# Substitutions in a nanobody designed against holo-[acyl-carrier-protein] synthase

A methionine stands out on a mostly helical patch of holo-[acyl-carrier-protein] synthase from Bacillota, among leucines, glycines and charged side chains. This patch is the target site for the nanobody studied here. All structures and outcomes below are predictions from a model, and none has been checked by experiment.

Target sequence: MCYGEIMVLGIGIDIIEIARVERALERRGRLLERLFTSQEIAYCMDRGRPGASLAARFAAKEAVRKACSSVFPGEVLPWLHIEISMDNGRPMVNLLGNTALKADRNGIREVLVSLSHSREYACASALVLGDKV

Starting nanobody: QVQLQESGGGLVQPGGSLRLSCAASGFTFSGYWMYWVRQAPEKGLEWVSTIDPDSDSTYYKDSVKGRFTVSRDNAKNTLYLQMNSLKPEDAAQYYCATFSFTSGGIKYRGQGTQVTVSS

Co-folded model of the target and the binder:
Amino acid sequence: MCYGEIMVLGIGIDIIEIARVERALERRGRLLERLFTSQEIAYCMDRGRPGASLAARFAAKEAVRKACSSVFPGEVLPWLHIEISMDNGRPMVNLLGNTALKADRNGIREVLVSLSHSREYACASALVLGDKV
Amino acid sequence: QVQLQESGGGLVQPGGSLRLSCAASGFTFSGYWMYWVRQAPEKGLEWVSTIDPDSDSTYYKDSVKGRFTVSRDNAKNTLYLQMNSLKPEDAAQYYCATFSFTSGGIKYRGQGTQVTVSS
Repeated sequence: MCYGEIMVLGIGIDIIEIARVERALERRGRLLERLFTSQEIAYCMDRGRPGASLAARFAAKEAVRKACSSVFPGEVLPWLHIEISMDNGRPMVNLLGNTALKADRNGIREVLVSLSHSREYACASALVLGDKV
Repeated sequence: QVQLQESGGGLVQPGGSLRLSCAASGFTFSGYWMYWVRQAPEKGLEWVSTIDPDSDSTYYKDSVKGRFTVSRDNAKNTLYLQMNSLKPEDAAQYYCATFSFTSGGIKYRGQGTQVTVSS
């Protein structure tokens, strides 16, 4: 537990149809690198259904955007600045580039995420934790 | 009938190079994303590289980035993998495969070609 008051600054959830993501990626080869970092691509392409893993990460990025909206009103976070990585099987959020600097200045200490998918849908939730200002 | 025939494998010393080829027939090769996957003894299939239908985008497993280059020639219905700076951990049976996001992954796979790396 951090010193001072660690608060939930925002929460977000998103659900997306896996097949829609798969069709979009199928049609546009460059879309993959426009939405996902190289680490995310390498991890997902090694999964049994890469499109489902990518759809879950896209939902996670959307959930993070929504969770951050109360901290960054009117700002749209770039997709590539929200990286979903794995640490011992647990998904982690890395905020990158200028977004990381803005997050720190606005008191964000951590972004938590959870992802899941079924056969048809991927979903994610995100929780932004930080200092009350 | 869909056929994928890999060739170009062999024995090479560490640091050496090989170029794999995959000849495709029985389908519209230019319409498919293509995969290179590999399998070492007693291990599962491991993704190595992917290329889109138009060669606009290529993707690599981190451990092969900078050493391997995937390419294709749609006029010849052939997929290639240039492997440089080969390491013992690259030794495996290498397969080309058709890939489709909408089909959930690999759809057709060839019989493979063996790459052996030893001093």

Residues are numbered sequentially along each chain, not by an antibody scheme. At the start, binder Tyr35, Trp47, Thr50, Phe99 and Phe101 surround that methionine, target Met45. Each trial is compared with the parent sequence, the best design up to that point.

## Asp56 to Tyr and Ser57 to Asp

Q: In CDR2, Asp56 grazes target Arg30, and Ser57 lightly touches target Gly29, Arg30 and Glu33. What happens when they become Tyr and Asp, respectively?

A: The variant is a far poorer predicted binder and cannot be placed confidently on the target. Repulsion between the new Asp57 and target Glu33 may contribute, but the substitutions are not separated.

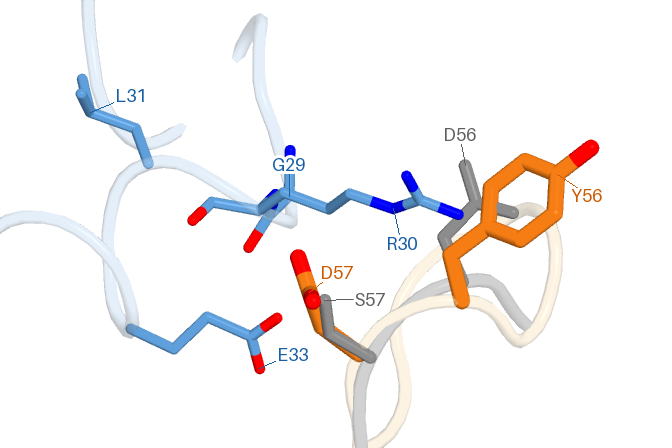
Asp56 to Tyr and Ser57 to Asp, laid onto the parent's pose, with old side chains gray, new ones orange and target Gly29, Arg30, Leu31 and Glu33 blue. Here and below, any dashes link polar atoms that lie close in one sampled model; some don't hold up in repeat predictions, and the text doesn't count them.

## Asp52 to Ile and Ser55 to Gly

Q: Also in CDR2, Asp52 just reaches target Gly29, while Ser55 has no lasting contact. What do Ile52 and Gly55 do?

A: They give a better predicted binder, which becomes the parent sequence. Ile52 only brushes target Gly29 and Arg30, but binder Asp56 now rests against target Arg30, and binder Phe101 against target Gly51. The loop may settle differently, though neither substitution can be credited alone.

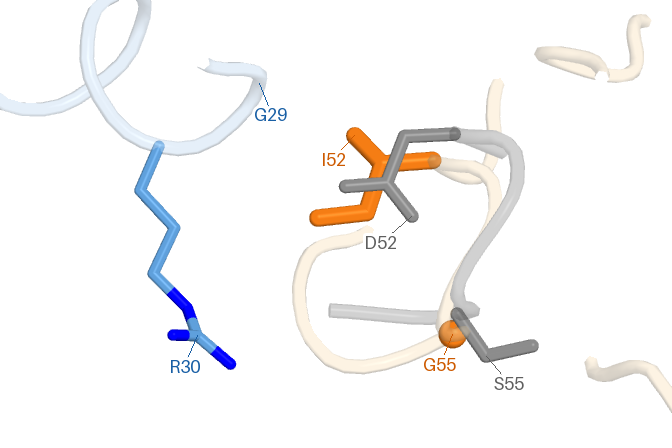
Asp52 to Ile and Ser55 to Gly, with target Gly29 and Arg30.

## Ser103 to Ala and Lys107 to Gln

Q: Neither Ser103 nor Lys107, in CDR3, touches the target consistently. Does changing them to Ala and Gln matter?

A: The result is a better predicted binder, and both substitutions are carried forward. Neither new residue makes a steady contact, and binder Lys61 loses a salt bridge to target Asp46, so the contacts do not explain the gain.

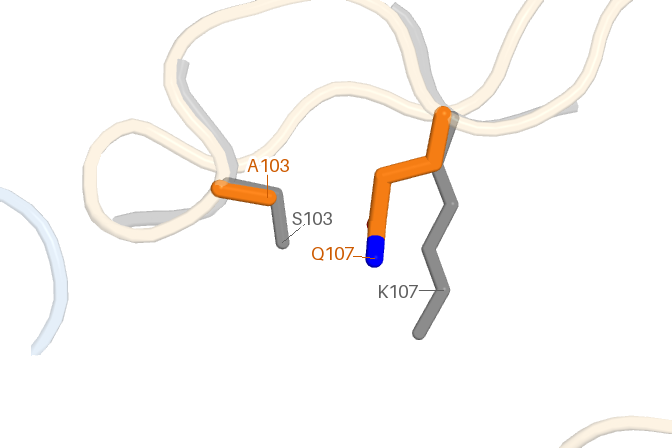
Ser103 to Ala and Lys107 to Gln, with no target residue near enough to draw.

## Ser57 to Gly

Q: Ser57 in CDR2 now hydrogen-bonds to target Glu33. What if it becomes Gly?

A: Predicted binding is about the same, and the parent sequence stays. Gly57 loses the bond and only skims target Arg30. Binder Asp56 stops packing against that arginine, while binder Phe101 gains target Pro50. The serine's bond appears to be dispensable.

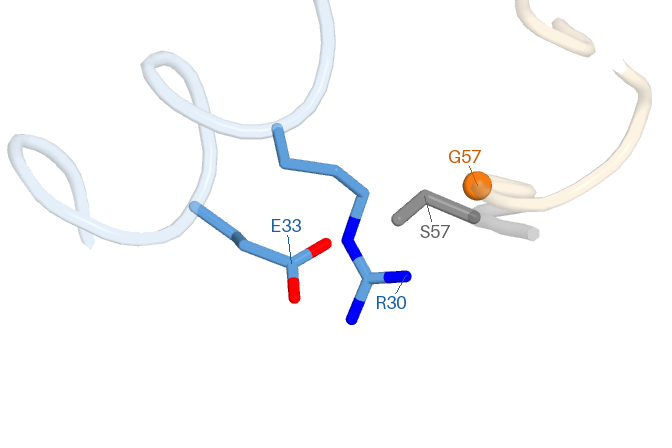
Ser57 to Gly, with target Arg30 and Glu33.

## Asp56 to Glu

Q: Asp56 in CDR2 lies against target Arg30 and forms a salt bridge with it. How does the longer Glu fare?

A: It makes a comparable predicted binder and is not kept. Glu56 preserves both interactions, probably because two flexible side chains can accommodate the extra length.

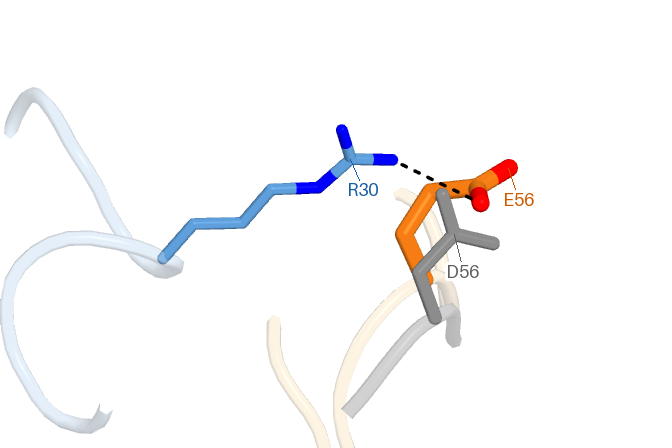
Asp56 to Glu, with target Arg30.

## Tyr35 to Phe and Phe101 to Ile

Q: Tyr35 in CDR1 touches target Met45 and hydrogen-bonds to its backbone. Phe101 in CDR3 sits among target Glu22, Leu25, Met45, Gly51 and Leu54, its backbone bonded to target Glu26. What follows from Phe35 with Ile101?

A: This is a far poorer predicted binder. Phe35 still touches Met45 but lacks the hydroxyl for the bond. Ile101 keeps its backbone bond and contacts target Glu22, Leu25 and Glu26, but no longer Met45, Gly51 or Leu54. Plausibly it underfills the hydrophobic hollow the ring occupied, although the pairing leaves the blame uncertain.

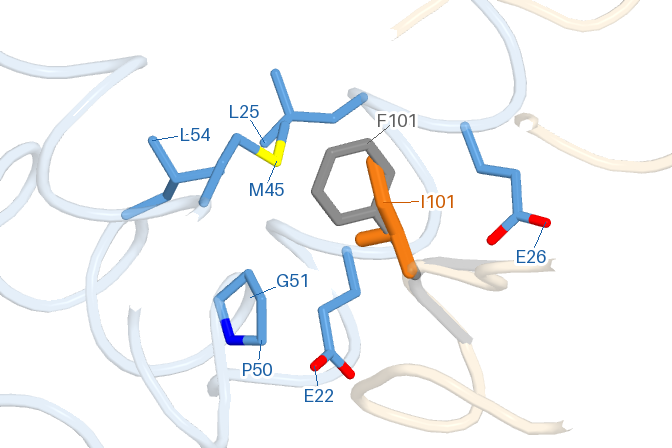
Phe101 to Ile, with target residues including Leu25, Met45, Gly51 and Leu54.

## Thr102 to Ser and Ile106 to Lys

Q: In CDR3, Thr102 leans on target Glu22, Arg23 and Glu26 and bonds to the last through its backbone, while Ile106 has no regular partner. What about Ser102 with Lys106?

A: A much poorer predicted binder results. Ser102 retains only the backbone bond, Lys106 finds no steady contact, and binder Tyr35 loses its bond to target Met45. The threonine's methyl may supply useful packing, or the lysine may disturb the loop.

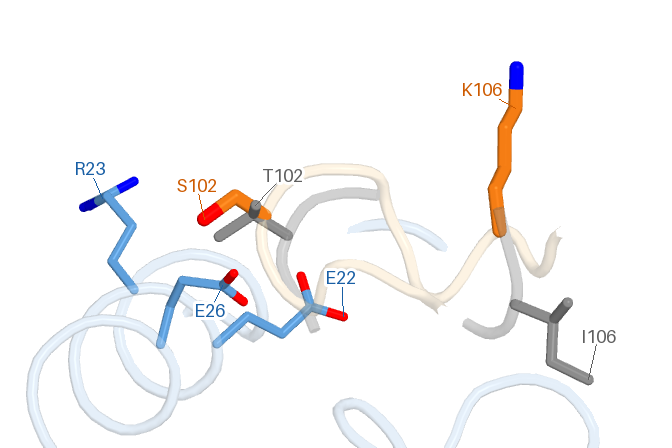
Thr102 to Ser and Ile106 to Lys, with target Glu22, Arg23 and Glu26.

## Phe99 to Ile

Q: Phe99 in CDR3 rests on target Pro50. What is the effect of Ile here?

A: This substitution alone yields a far poorer predicted binder. Ile99 scarcely reaches target Glu26 and Pro50, and binder Phe101 loses target Gly51. Hydrophobicity seems insufficient without the reach and flat face of the ring, a common partner for proline.

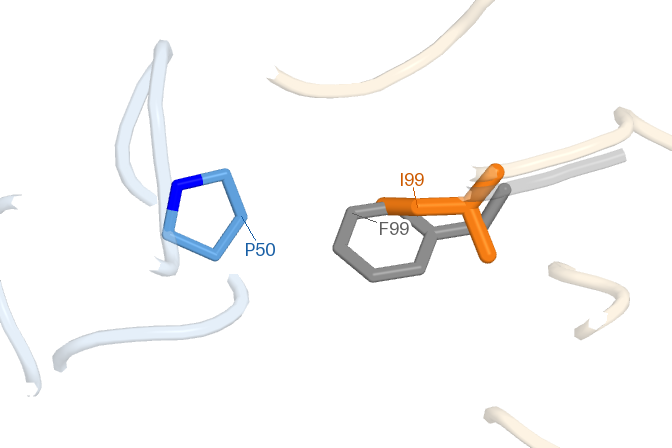
Phe99 to Ile, with target Pro50.

## Asp56 to Phe

Q: What if Asp56 in CDR2, packed and charge-paired with target Arg30, becomes Phe?

A: The variant is a similar predicted binder, so Asp56 remains. Phe56 lies against the arginine without a salt bridge. Either that bridge is worth little or the ring's contact makes up for it.

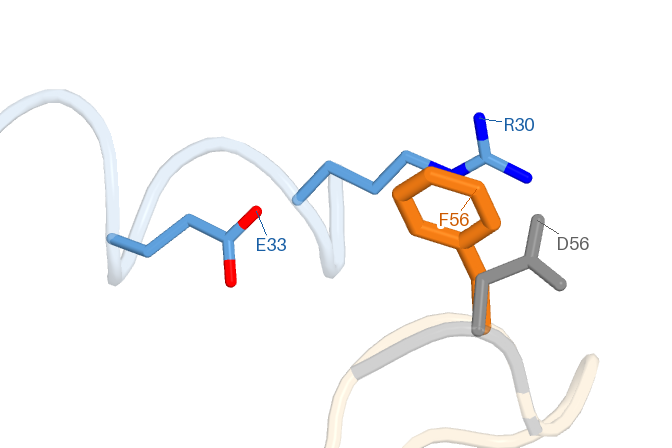
Asp56 to Phe, with target Arg30 and Glu33.

## Ser57 to Arg

Q: How does Arg compare with Ser57, the CDR2 residue hydrogen-bonded to target Glu33?

A: Predicted binding hardly changes, and the parent sequence stands. Arg57 packs against Glu33 and forms a salt bridge with it, but also approaches target Arg30. Attraction and repulsion may roughly cancel.

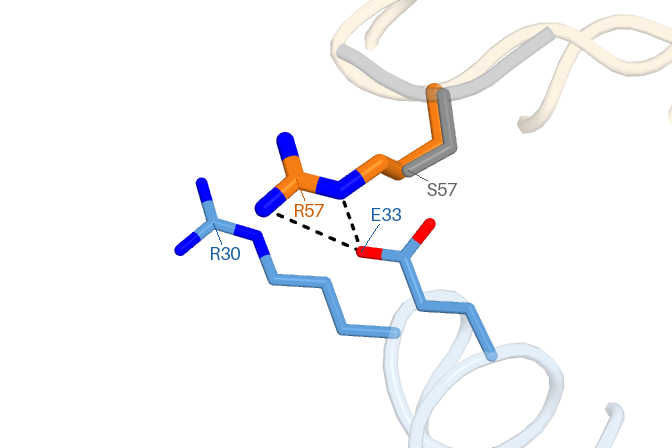
Ser57 to Arg, with target Arg30 and Glu33.

## Asp54 to Gln and Ser100 to Asn

Q: Asp54 in CDR2 has no stable contact, whereas Ser100 in CDR3 hydrogen-bonds to target Glu26. What do Gln54 and Asn100 bring?

A: Together they make a poorer predicted binder. Gln54 gains no partner and Asn100 keeps the bond, but binder Thr102 loses its packing and backbone bond with Glu26. Binder Asp56 also stops packing against target Arg30. The larger Asn may displace its neighbour, though an effect of Gln54 cannot be excluded.

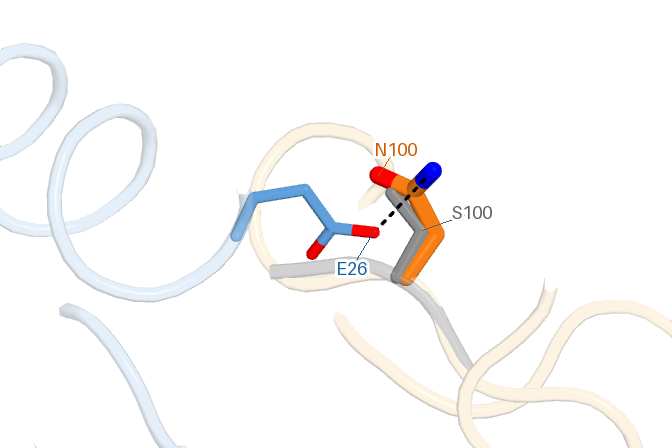
Ser100 to Asn, with target Glu26.

## Gly31 to Asp

Q: Gly31 in CDR1 makes no sustained contact with the target. What happens with Asp in its place?

A: It is about as good a predicted binder and is not adopted. Asp31 also stays out of the interface, which probably explains why its charge is tolerated.

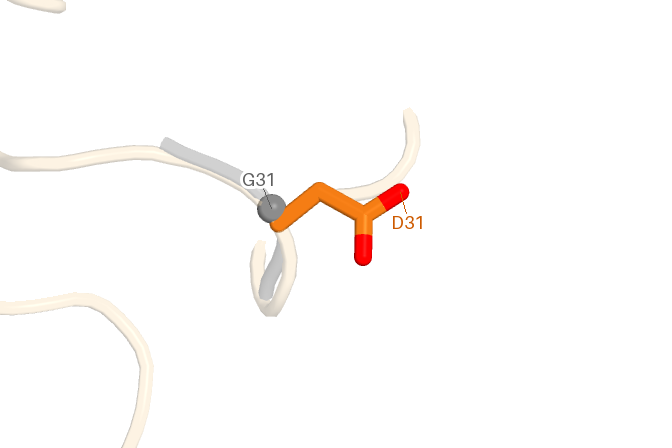
Gly31 to Asp, with no target residue close enough to show.

## Phe99 to Val and Ser100 to Ile

Q: In CDR3, Phe99 meets target Pro50 and Ser100 bonds to target Glu26. How do Val99 and Ile100 perform?

A: The pair produces a far poorer predicted binder. Val99 only grazes target Met45, Ile100 only grazes Glu26, and binder Tyr35 loses its bond to Met45. Removing the ring may be enough to explain this, as with Phe99 to Ile, and losing the serine hydroxyl may add to the cost.

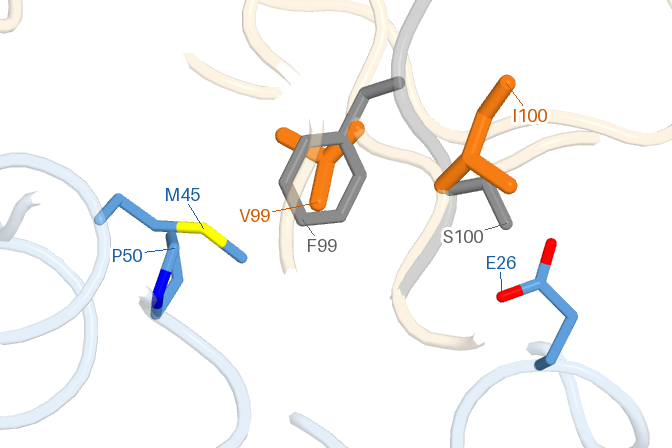
Phe99 to Val and Ser100 to Ile, with target Glu26, Met45 and Pro50.

## Tyr59 to Arg

Q: Tyr59 in CDR2 covers target Leu32 and Ile41 and hydrogen-bonds to target Glu33. What does Arg do there?

A: It makes a much poorer predicted binder. Arg59 forms a salt bridge with Glu33 and touches both it and Ile41, but leaves Leu32. Packing between binder Asp56 and target Arg30 also goes. A charge pair apparently cannot replace a ring over this hydrophobic patch.

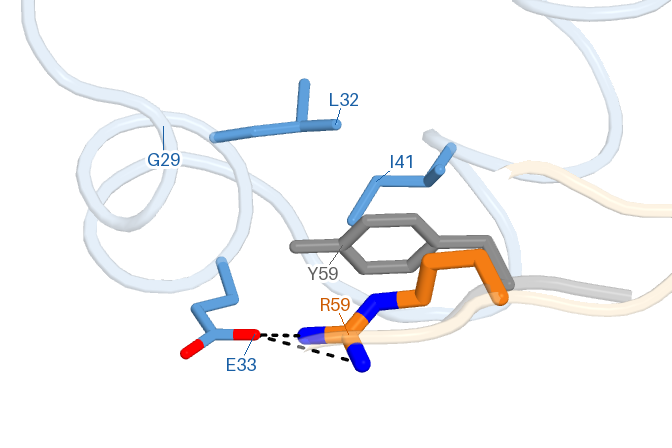
Tyr59 to Arg, with target Gly29, Leu32, Glu33 and Ile41.

## Tyr32 to His and Ile52 to Asp

Q: Tyr32 in CDR1 has no steady contact, and Ile52 in CDR2 brushes target Gly29. What if they become His and Asp?

A: The outcome is a roughly equivalent predicted binder, leaving the parent sequence in place. His32 has no steady contact either, Asp52 brushes Gly29, and binder Phe101 loses target Gly51. This suggests that Ile52 is not essential to the earlier CDR2 gain, unless His32 compensates.

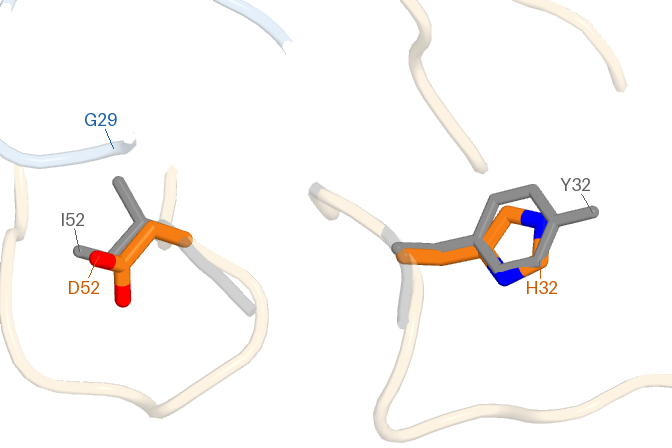
Tyr32 to His and Ile52 to Asp, with target Gly29.

## Tyr35 to Asn

Q: Tyr35 in CDR1 presses against target Met45 and bonds to its backbone. How does Asn fare?

A: It gives a better predicted binder and joins the parent sequence. Asn35 hardly touches Met45 and the bond is gone, but binder Phe101 now reaches target Leu32. A smaller residue may let CDR3 settle more closely. The result also points toward Phe101 to Ile as the likelier cause of the earlier paired loss.

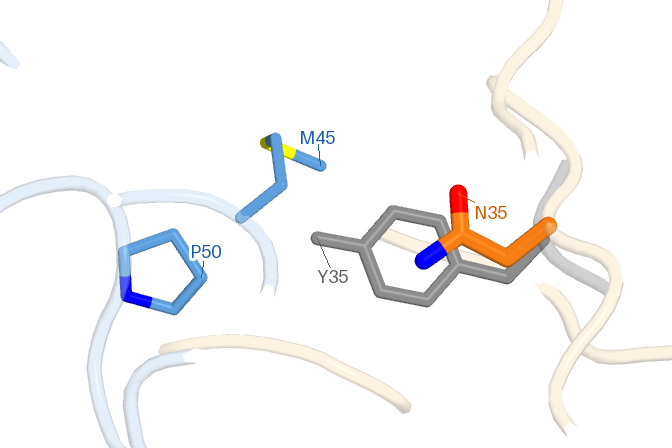
Tyr35 to Asn, with target Met45 and Pro50.

## Ile52 to Thr

Q: Ile52 in CDR2 now sits against target Gly29. What changes with Thr?

A: Predicted binding stays about level, and Ile52 is retained. Thr52 makes the same contact, although binder Phe101 loses target Gly51. Position 52 seems to accept polar and nonpolar side chains alike.

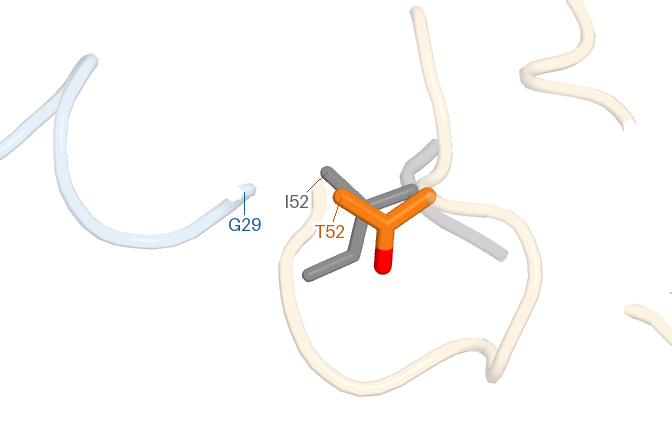
Ile52 to Thr, with target Gly29.

## What this target wants from a binder

The best design combines Tyr35 to Asn, Asp52 to Ile, Ser55 to Gly, Ser103 to Ala and Lys107 to Gln. It is a far better predicted binder than the start, with a confidently modelled interface.

Final nanobody: QVQLQESGGGLVQPGGSLRLSCAASGFTFSGYWMNWVRQAPEKGLEWVSTIIPDGDSTYYKDSVKGRFTVSRDNAKNTLYLQMNSLKPEDAAQYYCATFSFTAGGIQYRGQGTQVTVSS

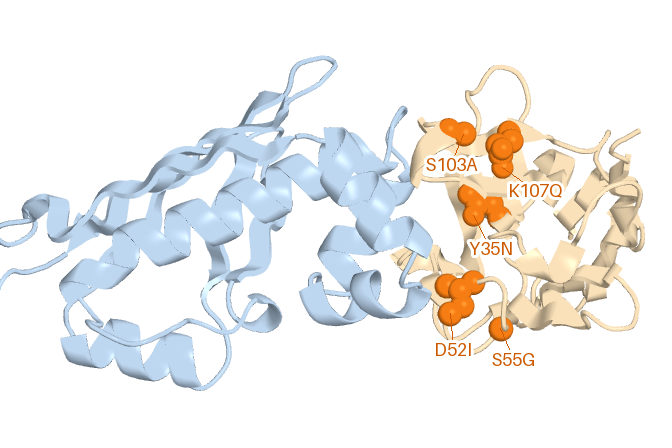
The final complex, with the target pale blue, the binder pale orange and side chains that differ from the start as orange spheres.

The predictions favor aromatic rings on the target's hydrophobic surfaces. Binder Phe99 lies on target Met45 and Pro50, binder Phe101 among target Leu25, Leu32, Met45 and Leu54, and binder Tyr59 over target Leu32 and Ile41. They also favor keeping Ser100 and Thr102 in CDR3, where the serine and the backbone of residues 101 and 102 hydrogen-bond to target Glu26. The evidence for positions 100 to 102, however, comes only from paired substitutions. Binder Trp33, Trp47 and Thr50 also line the interface, but no trial varies them.

At binder position 35, the small, polar Asn is preferred to Tyr despite making less contact. Binder positions 31, 52, 56 and 57 tolerate the single substitutions tried, and adding or removing a salt bridge at the last two changes little. The predictions argue against aliphatic replacements for the CDR3 rings, against trading binder Tyr59 for a charge pair, and against combining Tyr56 with Asp57 in CDR2.